# Side-chain swaps in a nanobody against a flavin reductase family protein

The target was a flavin reductase family protein from a Deltaproteobacteria bacterium.

Target sequence: MWHYKDFIFGELPCIVTFVSVEVGGKQNIMTASGMFVSDAPPLIAISLSKESATHRLISKAKEFVVNIASTDQVGLAEKLGAIHGESVDKLKKFNILTEPASAIRSTRITNCFANLECKLIRSIKEGNYILYIGKVVAHKVRPKLKPLIWFENKYYRLGKKLA

Starting nanobody, numbered sequentially along the chain: QVQLQESGGGLVEAGGSLRLSCLGSGLTSSIILYGWFRQAPGKEREFVASIKSSDGSTNYADSVKGRFTISRDNAKNTVYLQMSSLKPEDTAVYYCAGKGPWAPDVWGQGTQVTVSS

Predicted complex (target, then binder):
């Protein structure tokens, strides 16, 4: 058990996302979480390490897709979480299928619970991370799929409905 | 993928000192928290010390405060545990661990520390 003062992101319950971006013939995908910011206008936030290739591509592209992972994608989340860096073609290595977005140039990842197509509106440096706030300009939801949850260093599905 | 390898364990007399090293290889930039844990025979693995990659801030188990110091050399991708004023109850297998988001914790193979009275 880690020290209680080292309680860090990934120990808390959160959604699992894949953040995808494409610009100048380059693309990348990384596992992240996401946070509600606003419903009017529709804003979501993601936080990415300054060491990641994805944060650098977002800064150039001014857009990104938040792909909310489904429970069918635990294996993908683990594989992406185990490979860190820009020297690997993750889409080819893991046979990640994409489809065109409806409102932006960056592609959506298939088989996700939802895809949120975002225009970058703000970036904020905090420590060794960059917080990106995006305006959701289009989305797709796959109602038969269920969102993937990260909690206590493990992946979960939602439990039974309570209400 | 990240691999961690401990070294520096051995036999030392009570009151003595020992420095453990944990060499990281692979994509170590994904590690946001490094730690040392130990497991004595018949006991559960317990936390010893931690250090954050971002700012070098540290935490220690109460049983080792003032005697052990965790540190990191970013250039060498190495985390150290400087142990001093060692006691027989410090005898254990010591494990290096790394935590990054979205993946299971990474653990080394362990190194034996034996403190004789």
């Amino acid at each position: 058990m880690w020290h209680y003062k080292d309680f860090i992101f990934g120990e808390l319950p959160c959604i699992v996302t894949f953040v995808s971006v494409e610009v100048g013939g380059k693309q990348n995908i990384m596992t992240a979480s996401g946070m509600f910011v606003s419903d009017a206008p529709p804003l979501i936030a993601i936080s990415l390490s300054k060491e990641s290739a994805t944060h650098r591509l977002i800064s150039k592209a001014k857009e990104f897709v938040v792909n909310i992972a489904s429970t069918d994608q635990v294996g993908l989340a683990e594989k992406l979480g185990a490979i860190h860096g820009e020297s690997v073609d993750k889409l080819k290595k893991f046979n990640i299928l994409t489809e065109p977005a409806s409102a932006i140039r960056s592609t959506r990842i298939t088989n996700c619970f939802a895809n949120l197509e975002c225009k970058l509106i703000r970036s904020i440096k905090e420590g060794n991370y960059i917080l990106y706030i995006g305006k959701v300009v289009a989305h797709k939801v796959r109602p038969k799929l269920k969102p993937l949850i990260w909690f206590e260093n493990k992946y979960y599905r939602l439990g039974k409905k309570l209400a | 993928q990240v691999q961690l390898q401990e070294s520096g364990g051995g036999l030392v007399e009570a009151g003595g000192s020992l420095r453990l090293s944990c060499l990281g290889s692979g994509l170590t930039s994904s590690i946001i928290l490094y730690g040392w844990f130990r497991q004595a025979p018949g006991k559960e693995r317990e936390f010893v010390a931690s250090i954050k990659s971002s700012d070098g801030s540290t935490n220690y188990a109460d049983s080792v405060k003032g005697r052990f110091t965790i540190s990191r050399d970013n250039a060498k991708n190495t985390v150290y545990l400087q142990m001093s004023s060692l006691k027989p109850e410090d005898t254990a297998v010591y494990y290096c661990a790394g935590k990054g988001p979205w993946a299971p914790d990474v653990w080394g193979q362990g190194t034996q520390v034996t403190v004789s009275s």

All structures were modelled, and whether a swap strengthened, weakened or preserved binding was computed rather than measured.

## 1. I32A/S54L

With I32A/S54L, predicted binding went down, and the starting design remained the running best. In CDR1, I32 had rested against target I8, a contact the shorter alanine did not maintain. In CDR2, position 54 left target N128 and, as leucine, met I8 instead. Framework F47 also lost target W2 and H3, suggesting a wider rearrangement that neither swap could be blamed for alone.

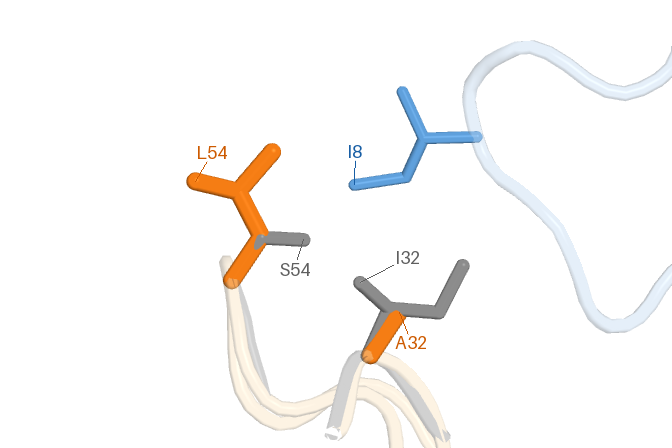
I32A/S54L near target I8, with the old binder overlaid on the new pose, old side chains in gray, new ones in orange and target residues in blue. The close-ups each come from a single predicted structure, whose polar contacts are dashed; a bond that most other predictions lack is treated as absent in the text.

## 2. G100F/W102Y

There was reason to expect that G100F/W102Y made binding stronger, and it became the running best. In CDR3, phenylalanine reached target A82, giving a nonpolar contact where glycine had no lasting one. Tyrosine touched fewer target residues than tryptophan, but retained T31, A32 and the backbone hydrogen bond to Y155, and added a main-chain bond with G81. Binder S30 also engaged target A82 and I83. The pair may have seated both loops better around this helix end.

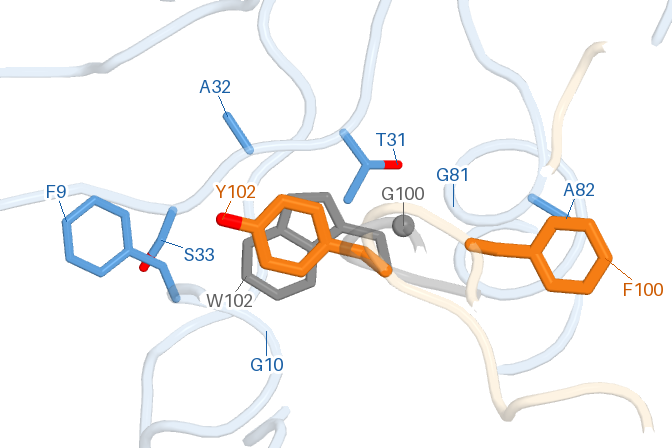
G100F/W102Y beside target T31, A32, S33, G81 and A82.

## 3. L33W/D105S

Variant L33W/D105S was predicted to be strongly affinity-lowering and was dropped. It could not be placed reliably on the target. In CDR1, L33 had lain against target W2 and D6, while D105 in CDR3 had hydrogen-bonded to target W2 and N153. Tryptophan may have crowded the first site, and the shorter, uncharged serine may have served the second poorly.

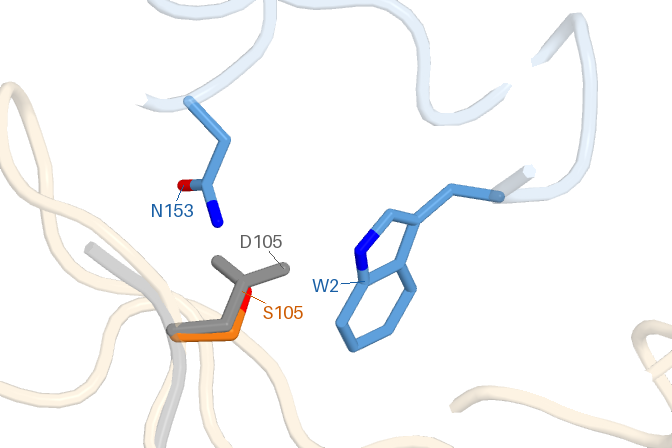
D105S near target W2 and N153, with the variant overlaid on the earlier pose.

## 4. S30D/P101G

Against the running best, S30D/P101G was computed to bind much more weakly and was discarded. Its position on the target was uncertain. Binder S30 had hydrogen-bonded to the backbone of target A82, and P101 had leaned on target H84. Aspartate lacks serine's donor hydroxyl, and glycine lacks proline's stiffening ring, so either could have unsettled this patch.

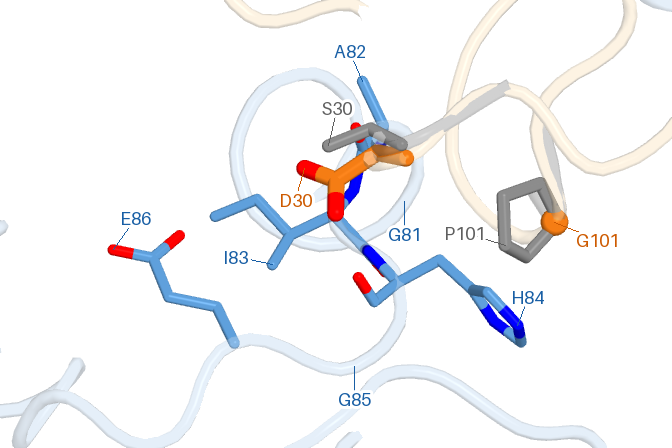
S30D/P101G beside target A82, I83 and H84, with the variant overlaid on the earlier pose.

## 5. S50P/P104F

Predicted binding fell sharply with S50P/P104F, leaving the running best unchanged. No dependable complex emerged. In CDR2, S50 had touched target W2 and hydrogen-bonded to D6, a bond proline's side chain cannot make. In CDR3, P104 had nestled against target W150 and Y155, where phenylalanine might have been too bulky or changed the loop's shape.

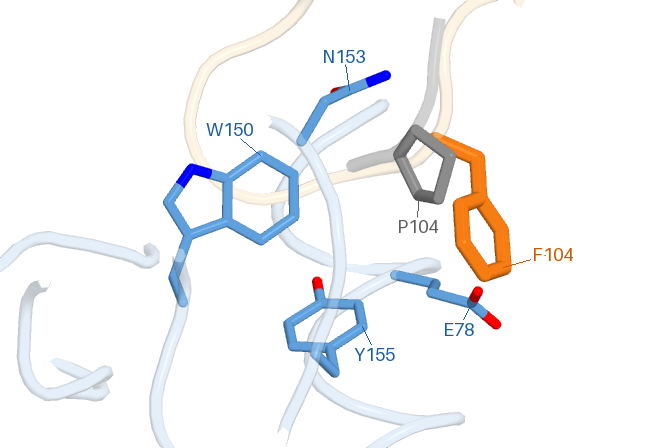
P104F among target E78, W150, N153 and Y155.

## 6. Y102R

Y102R was expected to make binding weaker and was not kept. Arginine preserved the backbone bonds to target G81 and Y155, still touched T31, and added W150 and a hydrogen bond to S33, while losing A32. Despite its new contacts, a flexible, charged side chain apparently suited this largely uncharged strand surface less well than an aromatic ring.

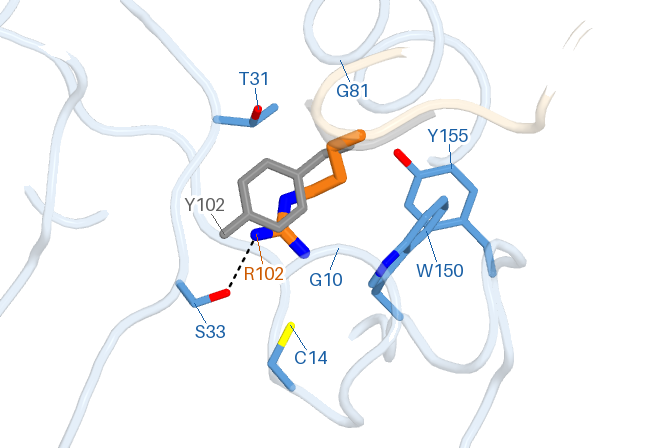
Y102R among target T31, S33, G81, W150 and Y155.

## 7. S50R

Variant S50R was classed by the prediction as strongly affinity-lowering and was set aside. Arginine still touched target W2 and replaced serine's hydrogen bond to D6 with a salt bridge. These seemingly favorable contacts did not explain the loss. Possibly the long side chain fitted poorly where a small hydroxyl had sufficed.

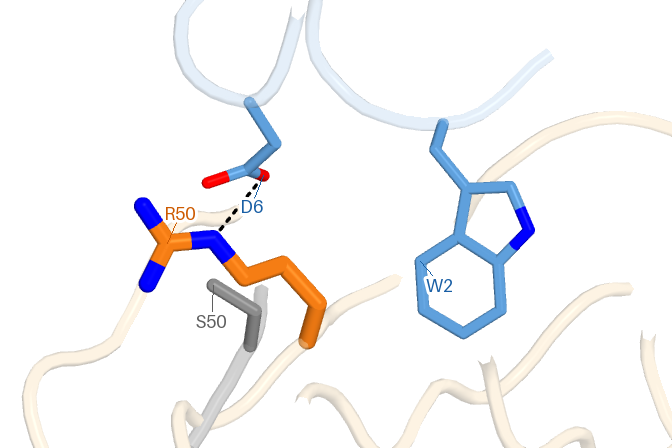
S50R beside target W2 and D6.

## 8. L33F

Compared with the running best, L33F was much weaker in predicted binding and was rejected. This swap alone left the binding orientation unresolved. Both residues are hydrophobic, so shape was the likelier cause: branched leucine had fitted against target W2 and D6, where a rigid ring might not. The same could have applied to tryptophan in step 3.

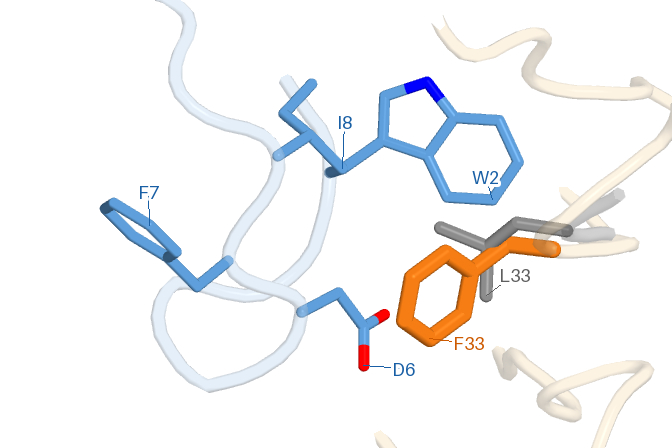
L33F near target W2, D6, F7 and I8.

## 9. S50N/Y102R

With S50N/Y102R, computed binding dropped steeply, and neither swap was retained. The model could not settle on an interface. Y102R alone had cost less and preserved the complex, which pointed to S50N or the combination. Asparagine can donate hydrogen bonds, but its larger amide may not have reproduced serine's fit against target W2 and D6.

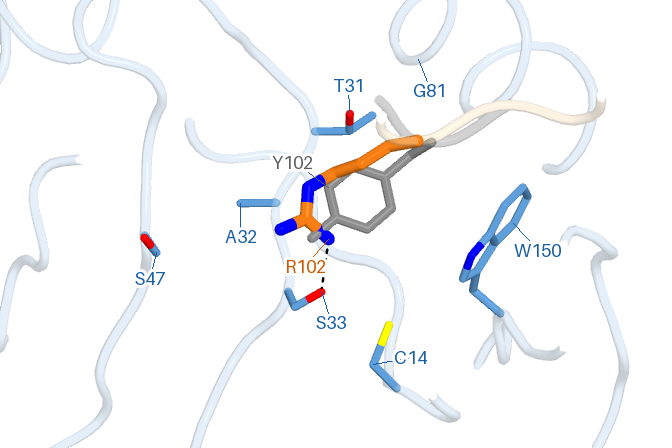
Y102R near target C14, T31, A32, S33 and W150.

## 10. S50P/P104E

There were grounds to expect far weaker binding from S50P/P104E, which was abandoned. Its placement was unreliable. The hydroxyl that bonded to target D6 was again removed, and glutamate replaced the proline beside target W150 and Y155, bringing negative charge near target E78. Because S50P also featured in step 5, neither step isolated the role of binder P104.

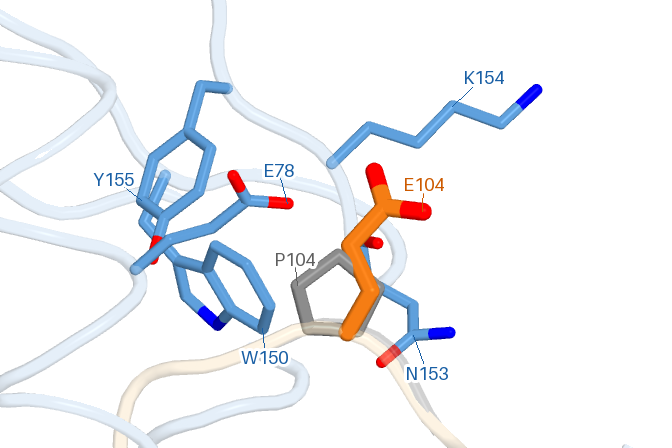
P104E near target E78, W150 and Y155, with the variant overlaid on the earlier pose.

## 11. I32L/S50V

The prediction marked I32L/S50V as strongly affinity-lowering, so the running best stood. No convincing arrangement was found. Binder I32 had touched target H84, and leucine kept its size but moved the branch point. Valine at position 50 could not hydrogen-bond to target D6 and added bulk beside W2. That was a plausible cause, though not separable from I32L.

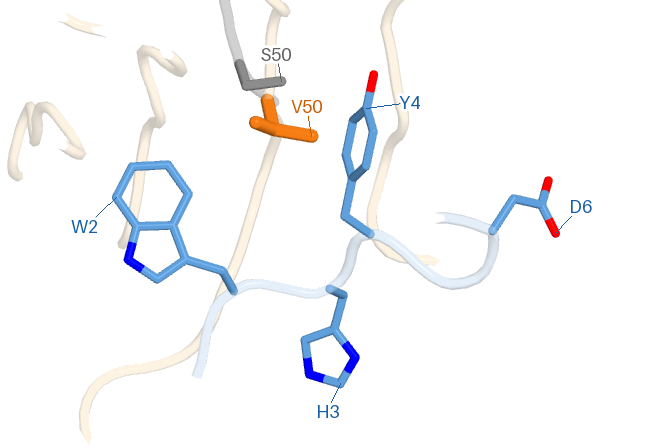
S50V beside target W2, H3, Y4 and D6.

## 12. L33F/Y102M

Relative to the running best, L33F/Y102M was predicted to bind far more weakly and went no further. The modelled complex was again doubtful. Methionine removed the ring that had lain against target T31 and A32, but L33F, beside target W2 and D6, had been enough for such a result alone. Little could therefore be inferred about methionine.

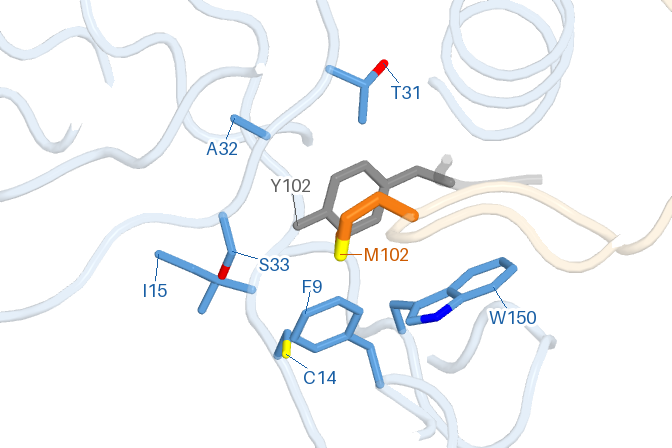
Y102M near target F9, C14, T31, A32 and W150.

## 13. L33D/S50A

Modelled binding declined greatly with L33D/S50A, and the pair was discarded. Both new residues still touched target W2, and aspartate also reached Y4. However, its negative charge sat close to target D6, while alanine gave up serine's hydrogen bond to that residue. Binder N59 lost its bond to D6 too. The target's carboxylate had thus traded donors for a like charge, a probable reason for the decline.

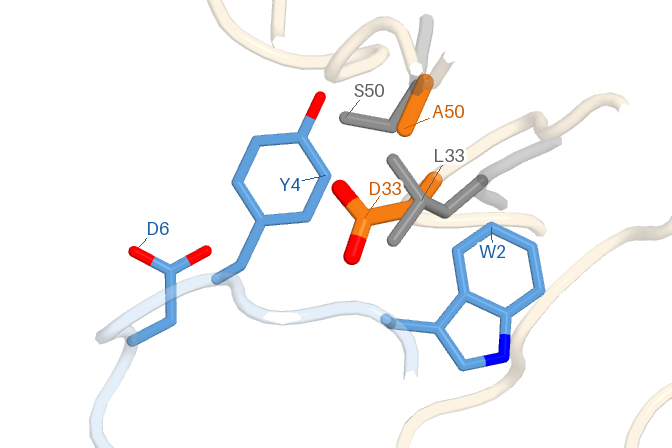
L33D/S50A beside target W2, Y4 and D6.

## 14. L27A

L27A was expected to strengthen binding and became the running best. In the preceding best, this CDR1 leucine had made no consistent target contact, whereas alanine met target I83. The smaller side chain may have let the loop approach more closely. Elsewhere, binder Y102 gained target C14 but lost its bond with G81, and D105 lost a hydrogen bond to target N153, so contacts only partly explained the gain.

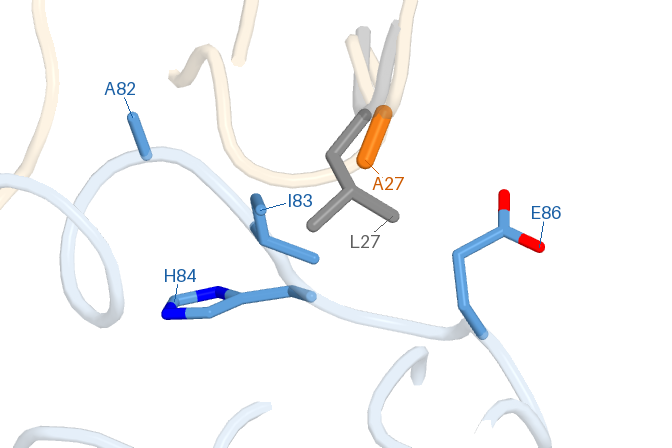
L27A near target A82, I83, H84 and E86, with the old binder overlaid on the new pose.

## 15. S50Y/F100L

Variant S50Y/F100L was computed to be severely affinity-lowering and was not adopted. Where it sat on the target remained unclear. Tyrosine kept a hydroxyl at position 50, but at the end of a large ring, probably ill placed to replace serine against target W2 and D6. Leucine removed the aromatic ring beside target A82, at a cost that could not be separated.

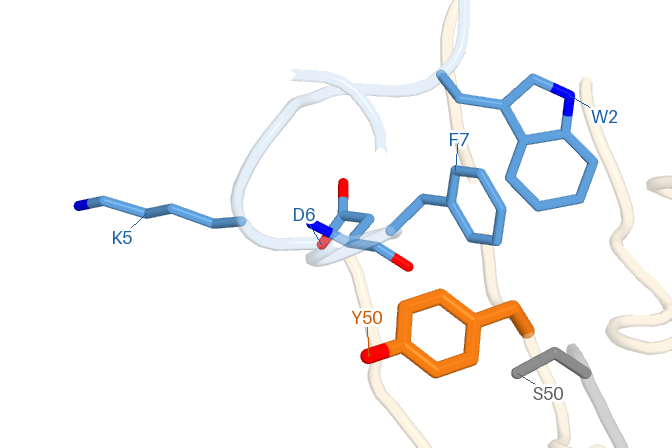
S50Y near target W2, K5, D6 and F7.

## 16. K52R/N59Q

Set against the running best, K52R/N59Q was stronger in predicted binding and replaced it. Binder K52 in CDR2 had only grazed target D6, whereas arginine hydrogen-bonded to the backbone of target F7. Glutamine gave up asparagine's hydrogen bond to D6 but lay along target H3, K5 and D6. Greater reach may have suited this N-terminal segment, although neither swap was tested alone.

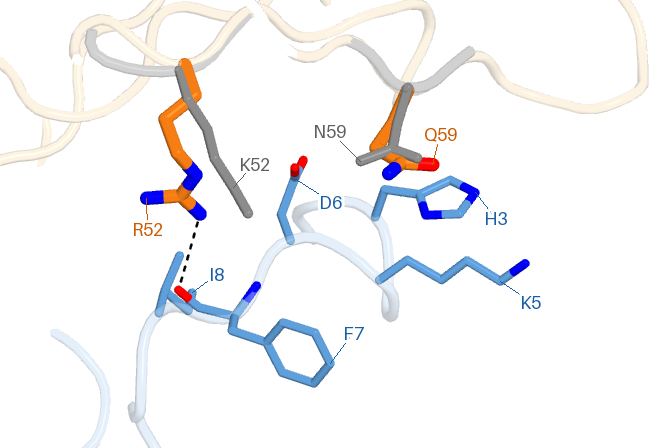
K52R/N59Q along target H3, K5, D6 and F7.

## 17. S30Y/A97T

With S30Y/A97T, predicted binding went down considerably, and neither swap was carried forward. Tyrosine reached target M30 and G81 and kept H84, but lost I83 and serine's hydrogen bond to the A82 backbone. Threonine in CDR3 touched target W2 as alanine had. The lost bond or crowding of W2 may have outweighed a new salt bridge between binder R52 and target D6.

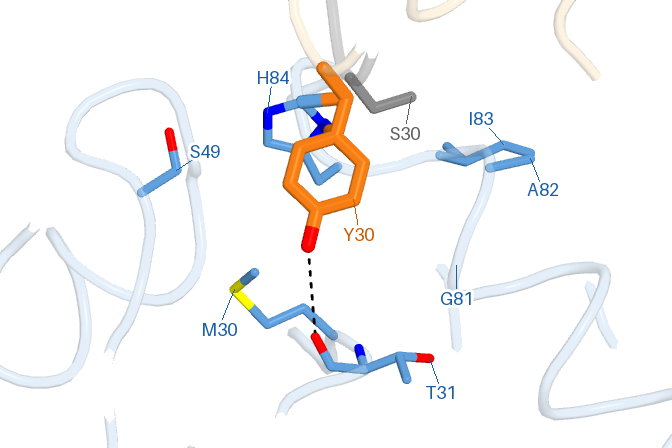
S30Y among target M30, G81, A82, I83 and H84.

## 18. Y34W/S54E

There was reason to expect much weaker binding from Y34W/S54E, which was rejected. Binder position 34 only brushed target W2 with either ring. Glutamate turned a marginal contact with target N128 into a hydrogen bond. However, binder A27 lost target I83, P101 its backbone bond to target W150, and Y102 its contact with target C14. The local contacts did not explain these losses, which suggested a shift of the loops.

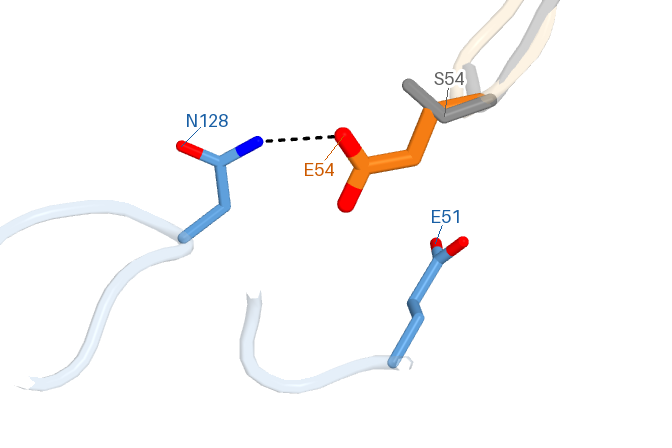
S54E near target E51 and N128, with the old binder overlaid on the new pose.

## The resulting design

The best design came from step 16 and carried L27A/K52R/N59Q/G100F/W102Y. It was predicted to bind far more strongly than the start, through a confidently modelled interface.

Final sequence: QVQLQESGGGLVEAGGSLRLSCLGSGATSSIILYGWFRQAPGKEREFVASIRSSDGSTQYADSVKGRFTISRDNAKNTVYLQMSSLKPEDTAVYYCAGKFPYAPDVWGQGTQVTVSS

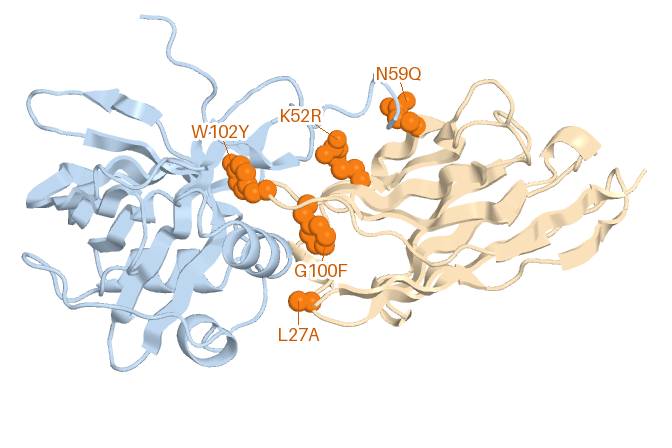
The whole final complex, with the target in pale blue, the binder in pale orange and side chains that differ from the start as orange spheres.

## What the target wanted from a binder

The predictions favored a close fit around the target's N-terminus. Binder L33, F37, F47, S50, A97, K99 and D105 surrounded target W2, with D105 hydrogen-bonded to it. Position 33 appeared to need a branched, nonpolar leucine, and position 50 a small hydroxyl for target D6. Every variant altering either fared far worse, although only L33F and S50R were tested singly. The longer polar pair R52 and Q59 was favored alongside them.

Around target A82 to H84, the predictions favored small residues in CDR1, namely A27 and the hydrogen-bonding S30. In CDR3 they favored aromatic F100 and Y102, introduced together, with Y102 against the target's T31 and A32 and its backbone bonded to Y155. Binder P101 and P104 lay against target H84 and the W150/Y155 rings respectively, and seemed worth keeping, though neither was changed alone.

The changes to avoid, by these predictions, were added bulk at binder positions 30, 33 and 50, negative charge beside target D6, and arginine at position 102. A new salt bridge or hydrogen bond did not by itself ensure stronger predicted binding.